# Reshaping a nanobody against a primase C-terminal domain protein

The surface this nanobody covers is built from helices, with exposed aromatic rings and a few charged side chains beside them. It belongs to a primase C-terminal domain-containing protein from Enterobacteriaceae.

The target sequence, possibly a single domain: KKEVRKSIVAEGRNTALFDNLRFYAYSIIFKYQKNDDFCGFMSALEEEAENINDSFEDQLSFKEINHTIRSISSWVWGTFDSDTFSEIQSNRAKK

The starting nanobody: EVQLVESGGGLVQAGGSLRLSCVASGITSDMDNVAWYRQPPGNERDWVATIEGDRIYYADSVKGRFTVSRDNAKNTLYLQMNSLEPEDTATYYCWDIDRKIWGQGTLVTVSS

In silico complex, binder last:
């Protein structure tokens, strides 16, 4: 018998929010990094998080949503490096 | 060091299929957290799919048409693309999320 975390049942909605918002962040990050617009990125994530939460039968609290938004935004903005990809795009454009 | 190399791109007619490969070199552990992205000409990168451990996630636009698989023995991630449409035309990249490494890209052109 493995250890079962007490939050496994609650993780269904938290996991759904985390995954859907993270993948949304992946899809829009480079649009906002191009213009160095973290505030716009945060606003887009907040809007999408509200849309995702509205789809849940039992909605997550504002505290839970905000925690997820901050975690994803900080990590994605810091991890996805537009300078590295800009080098790749430059090489492709030289054809 | 660690590098990702995509291959398998090319010209294909609408309705056709292609299989892309992303081969990691210089790694000593599995490709556990890797994504496929695509960049249509003149547009920003668009997320396609992500593999995280045993879980695989797809963008709605490709769900049911694209399949990700992994061969850990070859350090290779695959993207099987079926029922291709002109809108799938793009340069496809793999992105190792944990190692923060982009591949160089492979061009897929789908003609109508």
């Amino acid at each position: 018998k493995k250890e079962v975390r007490k939050s496994i049942v609650a993780e269904g909605r938290n996991t759904a929010l985390f995954d859907n918002l993270r993948f949304y962040a992946y899809s829009i990050i480079f649009k906002y990094q191009k213009n160095d617009d973290f505030c716009g990125f945060m606003s887009a994530l907040e809007e999408e998080a509200e849309n995702i939460n509205d789809s849940f039968e039992d909605q997550l609290s504002f505290k839970e949503i905000n925690h997820t938004i901050r975690s994803i935004s900080s990590w994605v903005w810091g991890t996805f490096d537009s300078d590295t990809f800009s080098e790749i795009q430059s090489n492709r454009a030289k054809k | 060091e660690v590098q990702l190399v995509e291959s398998g791109g090319g010209l294909v007619q609408a309705g056709g299929s292609l299989r892309l490969s992303c081969v990691a070199s210089g790694i000593t552990s599995d490709m556990d957290n890797v994504a496929w992205y695509r960049q249509p000409p003149g547009n920003e990168r668009d997320w396609v799919a992500t593999i995280e451990g045993d879980r695989i996630y797809y963008a709605d636009s490709v769900k049911g048409r694209f399949t990700v698989s992994r061969d850990n023995a070859k350090n290779t991630l695959y993207l099987q693309m079926n029922s291709l449409e002109p809108e799938d035309t793009a340069t496809y990249y793999c992105w190792d999320i944990d190692r923060k490494i982009w591949g160089q890209g492979t061009l897929v052109t789908v003609s109508s």

Target F23, Y26, F30, W75, F80 and F85 meet the nanobody's framework and two of its loops, CDR2 and CDR3, while target D19 and R22 face charged residues in CDR2.

Each candidate makes one or two replacements in the parent sequence, meaning the best design so far. All structures and effects on binding are computed, from a prediction model's assessment of the interface, rather than measured.

## T50Q and E52D

Q: In CDR2, T50 rests against target F23, and E52 forms a salt bridge with target R22 near D19. What do T50Q and E52D do?

A: The candidate is predicted to bind worse, and the model cannot place it reliably. Aspartate keeps the charge but may be too short to reach the arginine, or glutamine may suit the aromatic surface poorly.

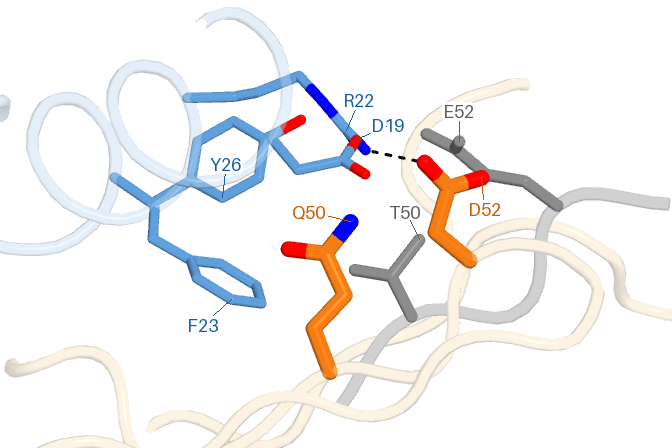
T50Q and E52D beside target D19, R22, F23 and Y26, with old side chains gray, new ones orange and target residues blue. Only one of the repeated predictions is pictured each time, with dashes for its possible hydrogen bonds; the description keeps to bonds found in a majority of the models.

## T50K and I97Y

Q: Binder T50 touches target F23, while I97 in CDR3 lies against target Y26 and W75. How do T50K and I97Y fare?

A: They bring a predicted loss, with no dependable binding arrangement. Burying lysine's charge or tyrosine's hydroxyl among the rings could be costly.

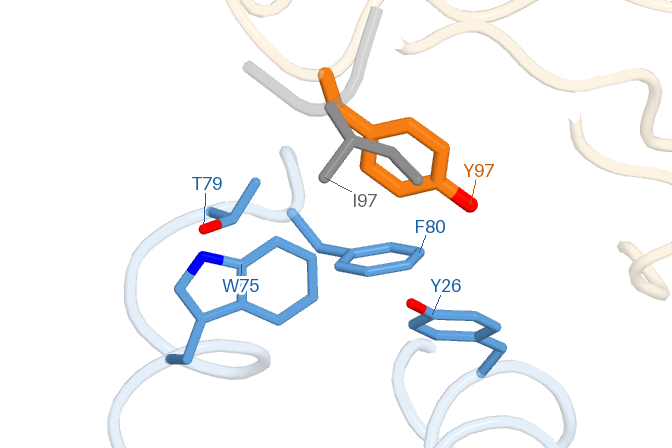
I97Y with target Y26, W75, T79 and F80.

## Y57V

Q: Y57 in CDR2 contacts target D19 and F23. What happens when Y57V shrinks it?

A: The modelled interface improves, and Y57V joins the parent sequence. Valine keeps only the F23 contact, and binder R55 now reaches that ring too. Removing the bulky tyrosine may give the arginine room to settle.

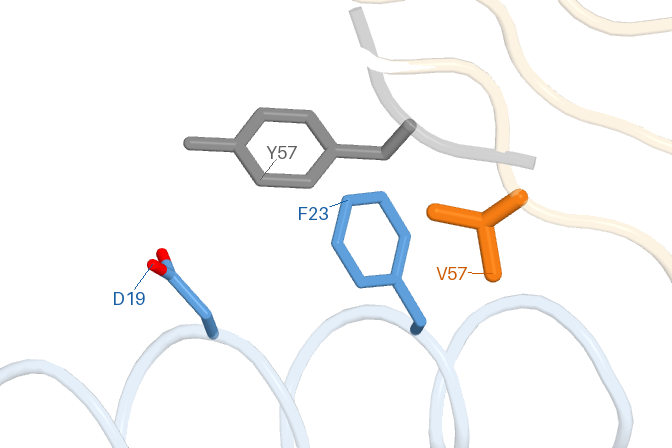
Y57V beside target D19 and F23.

## E52S and R55V

Q: CDR2 makes two salt bridges, E52 to target R22 and R55 to target D19. What follows from E52S and R55V?

A: A large predicted loss follows, and the nanobody's position becomes uncertain. Neither new side chain is charged, so the missing bridges are a likely cause, though their shares cannot be separated here.

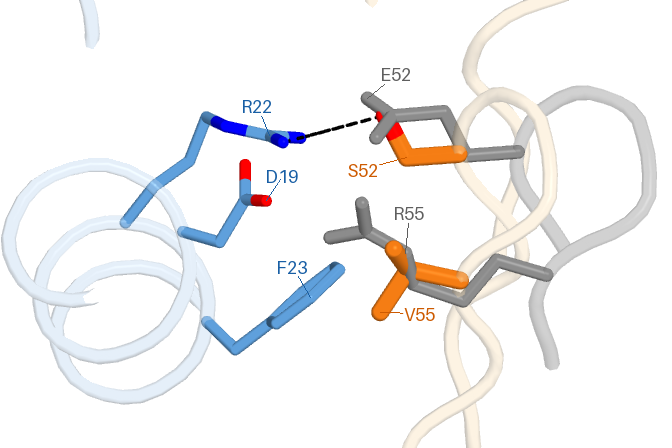
E52S and R55V with target D19, R22 and F23.

## R55D

Q: Binder R55 pairs with target D19 and touches F23, but also sits near the target's positive R22. What if R55D reverses its charge?

A: This candidate scores below the parent sequence. Aspartate finds no lasting contact, and binder R45 loses a hydrogen bond to target S82. Arginine's reach and salt bridge apparently outweigh any repulsion from R22.

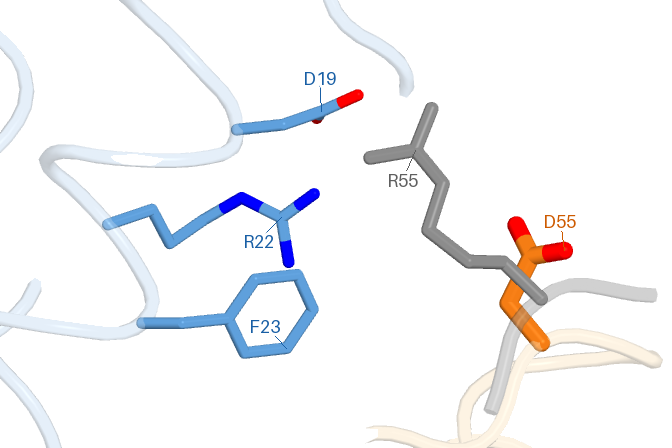
R55D near target D19, R22 and F23.

## W95E and I97V

Q: In CDR3, W95 leans on target F80, and I97 now touches target Y26, W75 and F80. How do W95E and I97V compare?

A: The modelled interface deteriorates sharply, leaving no trustworthy placement. Both replacements remove nonpolar surface, and glutamate adds a charge, probably a poor match for this aromatic cluster.

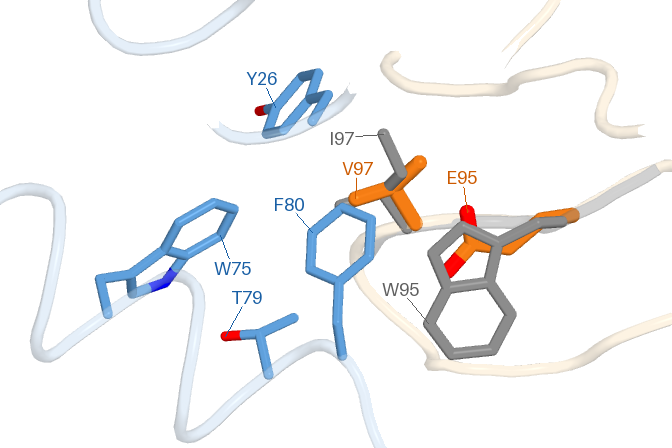
W95E and I97V, laid onto the earlier design's pose, with target Y26, W75, T79 and F80.

## E52G and R55Y

Q: Binder E52 and R55 still pair with target R22 and D19. What comes of E52G with R55Y?

A: The candidate is predicted to bind far worse, and its orientation is unresolved. Tyrosine's ring seems unable to compensate for the lost charge pairs, and glycine may also loosen the loop.

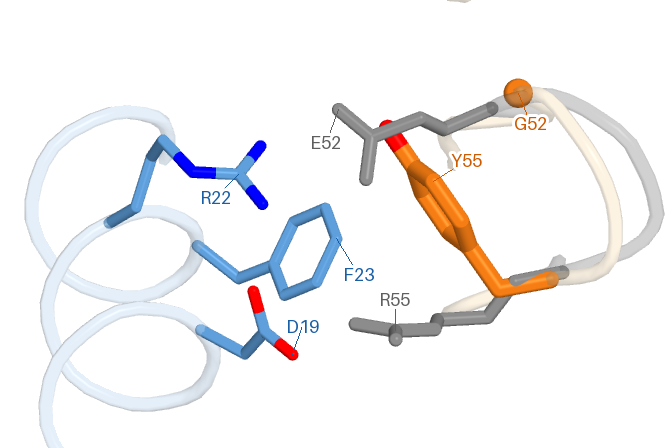
E52G and R55Y, superimposed on the earlier design's pose, with target D19, R22 and F23.

## T50E and W95T

Q: Binder T50 and W95 each meet a target phenylalanine, F23 and F80 respectively. What is the effect of T50E and W95T?

A: The pair scores far below the parent sequence, without a convincing docked structure. A charge beside one ring, reduced coverage of the other, or both could be responsible.

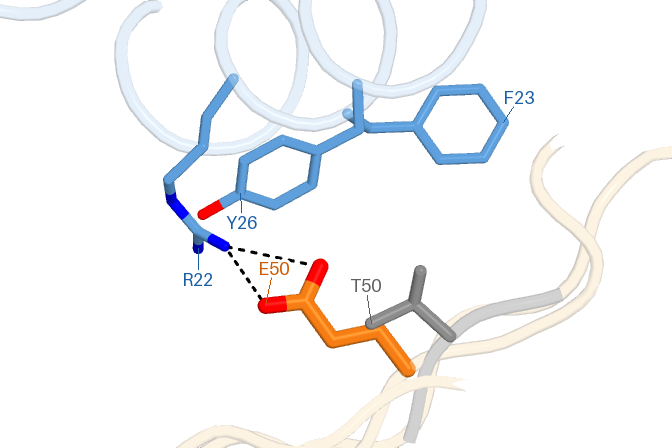
T50E beside target R22, F23 and Y26.

## I56T and I97F

Q: I56 in CDR2 has no regular partner on the target, whereas binder I97 sits among target Y26, W75 and F80. What about I56T with I97F?

A: This is a predicted gain, and both replacements are carried forward. T56 stays out of contact, and F97 meets the same three rings. Binder W102 picks up target F80, although binder E44, R45 and T50 each lose a contact. Phenylalanine plausibly fills the cluster better, but I56T may also contribute.

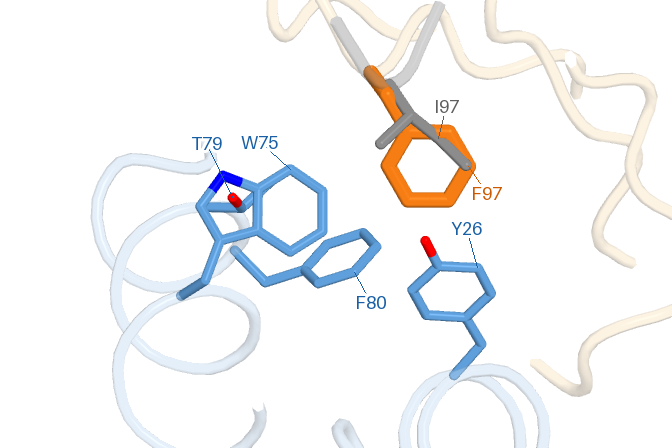
I97F among target Y26, W75, T79 and F80.

## Y58Q and F97L

Q: Y58 in CDR2 makes no consistent contact, while binder F97 touches target Y26, W75 and F80. Where do Y58Q and F97L lead?

A: The modelled interface deteriorates. Q58 finds no partner, L97 misses target W75, and binder W102 loses target F80. Leucine may be too small here, though Y58Q complicates that reading.

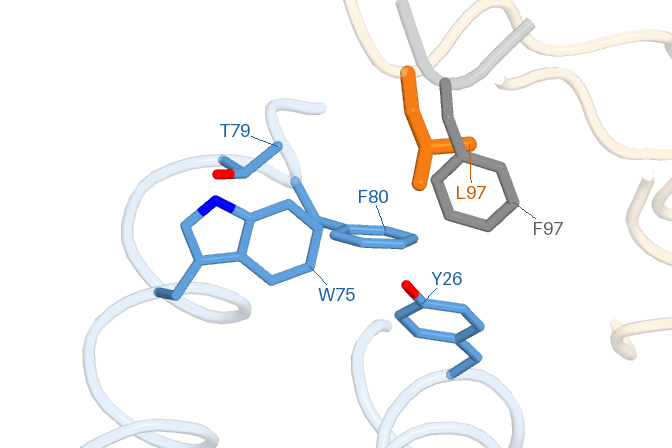
F97L with target Y26, W75, T79 and F80.

## W95N and I101F

Q: Binder W95 covers target F80, and I101, also in CDR3, has no stable contact. What do W95N and I101F produce?

A: They produce a large predicted loss, and the model settles on no clear complex. As with glutamate and threonine at position 95, losing tryptophan's broad ring is a plausible cause, but again a second replacement is present.

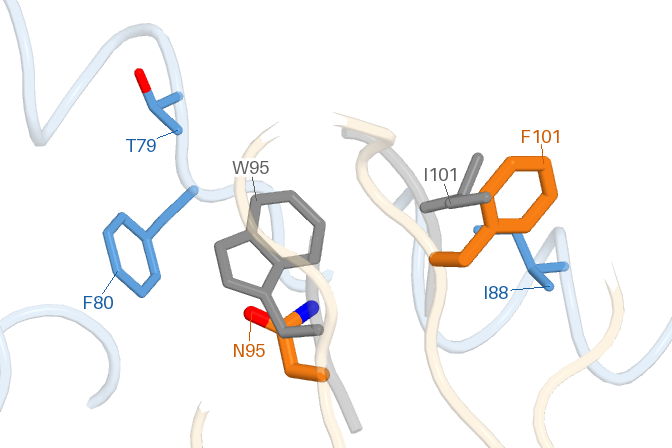
W95N and I101F near target T79, F80 and I88.

## F97L

Q: Binder F97 spans target Y26, W75 and F80. What does F97L do alone?

A: It scores far below the parent sequence. Leucine again misses W75, binder W102 loses target F80, and binder W47 loses target F23 and Y26. This supports a need for the larger ring. The contacts do not establish why the loss is milder alongside Y58Q.

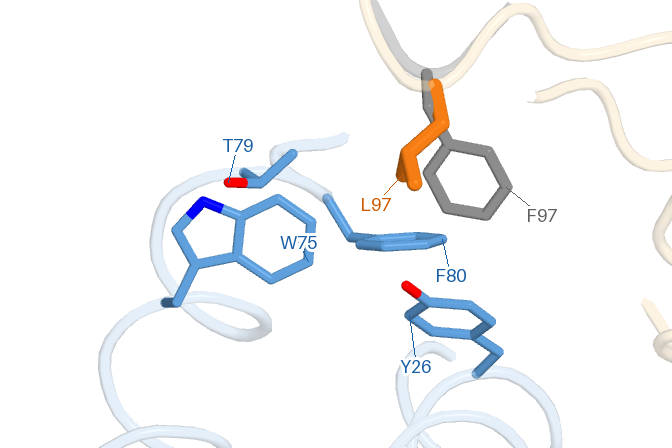
F97L beside target Y26, W75, T79 and F80.

## F97V

Q: With binder F97 against those same three target rings, how does the branched valine of F97V fare?

A: It is predicted to bind much worse. Valine retains target W75 and F80 but loses Y26, and binder W102 again leaves F80. Like leucine, it appears unable to span the whole cluster.

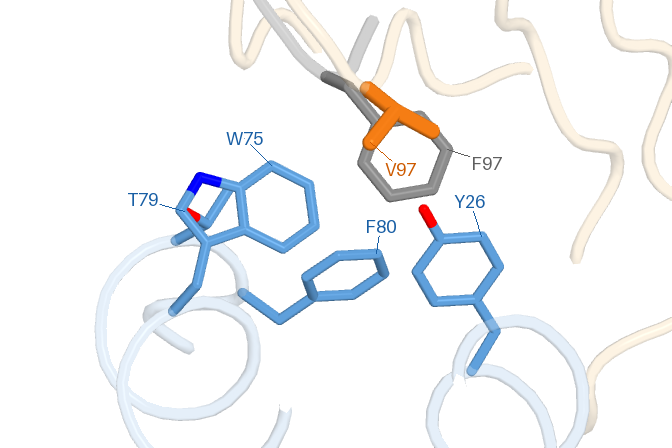
F97V among target Y26, W75, T79 and F80.

## I101P

Q: Binder I101 has no persistent target contact and sits just before framework W102. What happens with I101P?

A: The predicted loss is large. Proline makes no steady contact either, but W102 loses target F80, and binder E44 shifts from target K34 to F30. Proline restricts the backbone and lacks an amide hydrogen, so it may distort the end of CDR3.

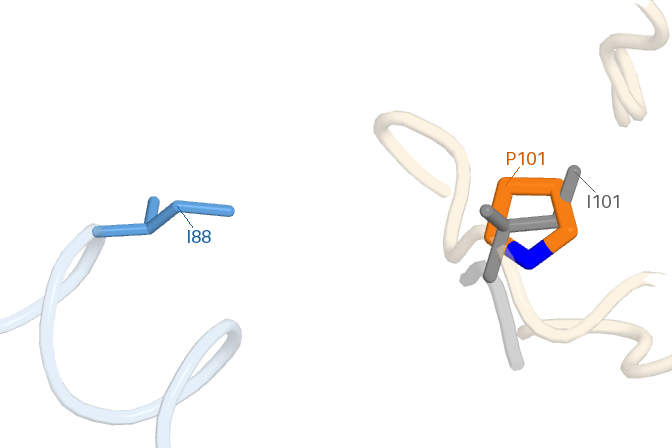
I101P with target I88.

## E52I and W95Y

Q: Binder E52 bridges to target R22 and now touches F23, while binder W95 lies on target F80. How do E52I and W95Y perform?

A: The modelled interface deteriorates greatly, with no reliable binding geometry. Isoleucine cannot form the bridge, which could be explanation enough, so whether tyrosine can stand in for tryptophan remains open.

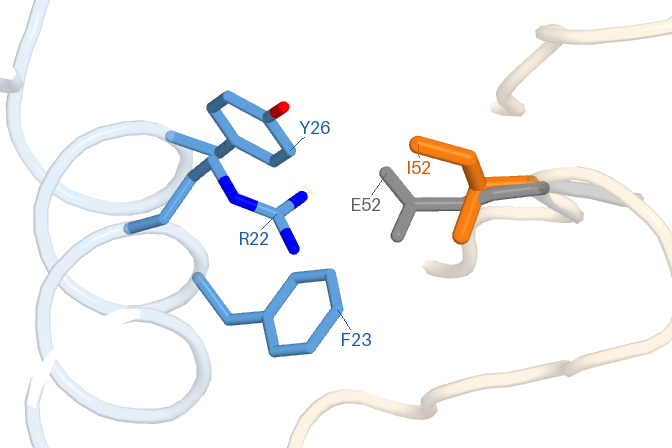
E52I, laid onto the earlier design's pose, with target R22, F23 and Y26.

## V57M

Q: V57 in CDR2 rests on target F23. What if V57M lengthens it?

A: The result is a predicted loss. Methionine still touches F23, and binder T50 regains that ring, so the contacts offer no explanation. With valine ahead of both tyrosine and methionine, a compact side chain may fit best.

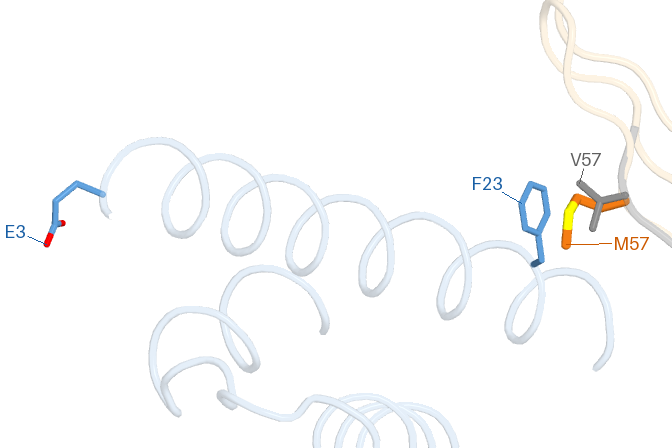
V57M with target E3 and F23.

## V34M and T50I

Q: V34 in CDR1 makes no sustained target contact, and binder T50 now only grazes target Y26. What do V34M and T50I change?

A: The candidate is predicted to bind better and becomes the parent sequence. I50 lies against target F23 and Y26, and binder D46 gains a hydrogen bond to target S27. A nonpolar side chain probably suits these rings, consistent with the losses involving glutamine, lysine and glutamate here. M34 stays off the target but could help indirectly.

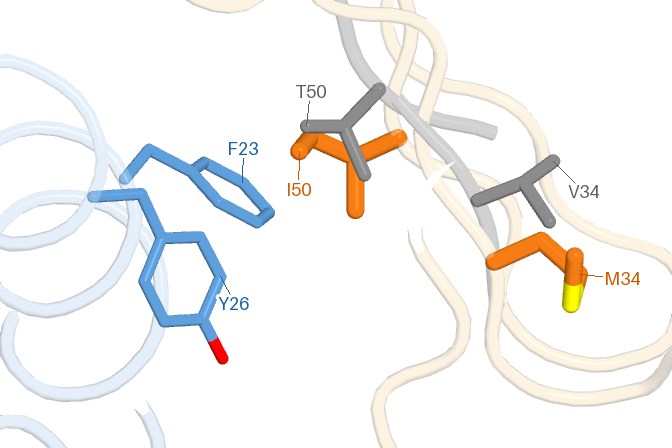
T50I and V34M with target F23 and Y26.

## E52Q

Q: Binder E52 holds its salt bridge to target R22. What happens when E52Q keeps the shape and removes the charge?

A: It scores far below the parent sequence. Glutamine still hydrogen-bonds to R22, so this single replacement points to the negative charge itself as important.

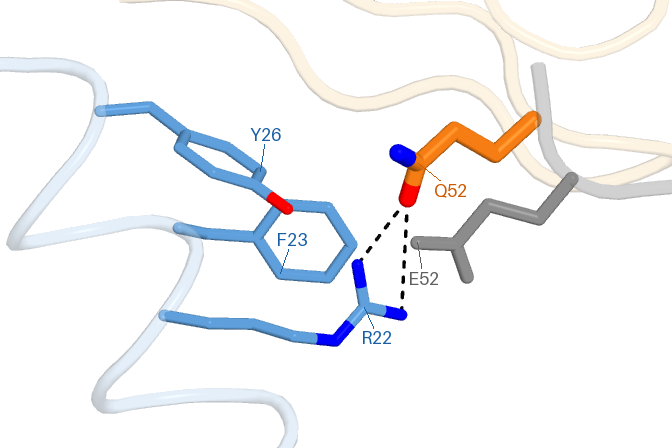
E52Q beside target R22, F23 and Y26.

## The resulting design

The best design carries V34M, T50I, I56T, Y57V and I97F. It is predicted to bind far better than the starting nanobody, and its interface is modelled with confidence.

Its sequence: EVQLVESGGGLVQAGGSLRLSCVASGITSDMDNMAWYRQPPGNERDWVAIIEGDRTVYADSVKGRFTVSRDNAKNTLYLQMNSLEPEDTATYYCWDFDRKIWGQGTLVTVSS

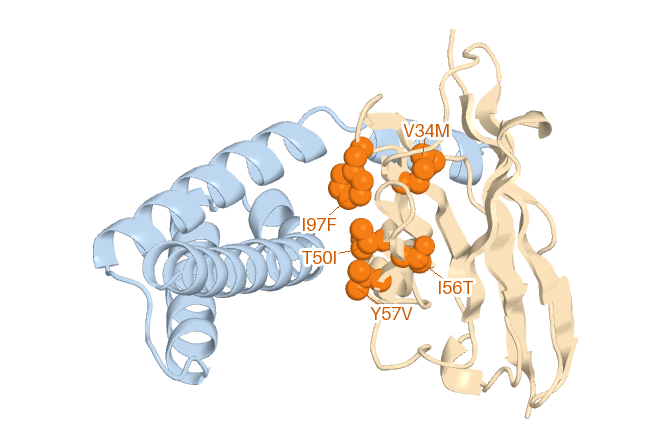
The final complex, with the target pale blue, the binder pale orange and side chains that differ from the start as orange spheres.

## What this target wants from a binder

The predictions favor nonpolar coverage of the target's rings. In CDR3, that means phenylalanine at 97 against target Y26, W75 and F80, and probably tryptophan at 95 against target T79 and F80. In CDR2, compact valine at 57 and probably isoleucine at 50 suit target F23. The evidence at 50 and 95 comes only from paired replacements.

They also favor matched charges, with binder E52 facing target R22 and binder R55 facing target D19. Framework Y37, R45, W47, Y93 and W102 supply much of the remaining modelled interface, though no candidate tests them.

The changes to avoid, by these predictions, are neutralizing binder position 52, reversing the charge at 55, enlarging 57, shrinking 97 and putting proline at 101. Polar or charged replacements at 50 and 95 also look unfavorable.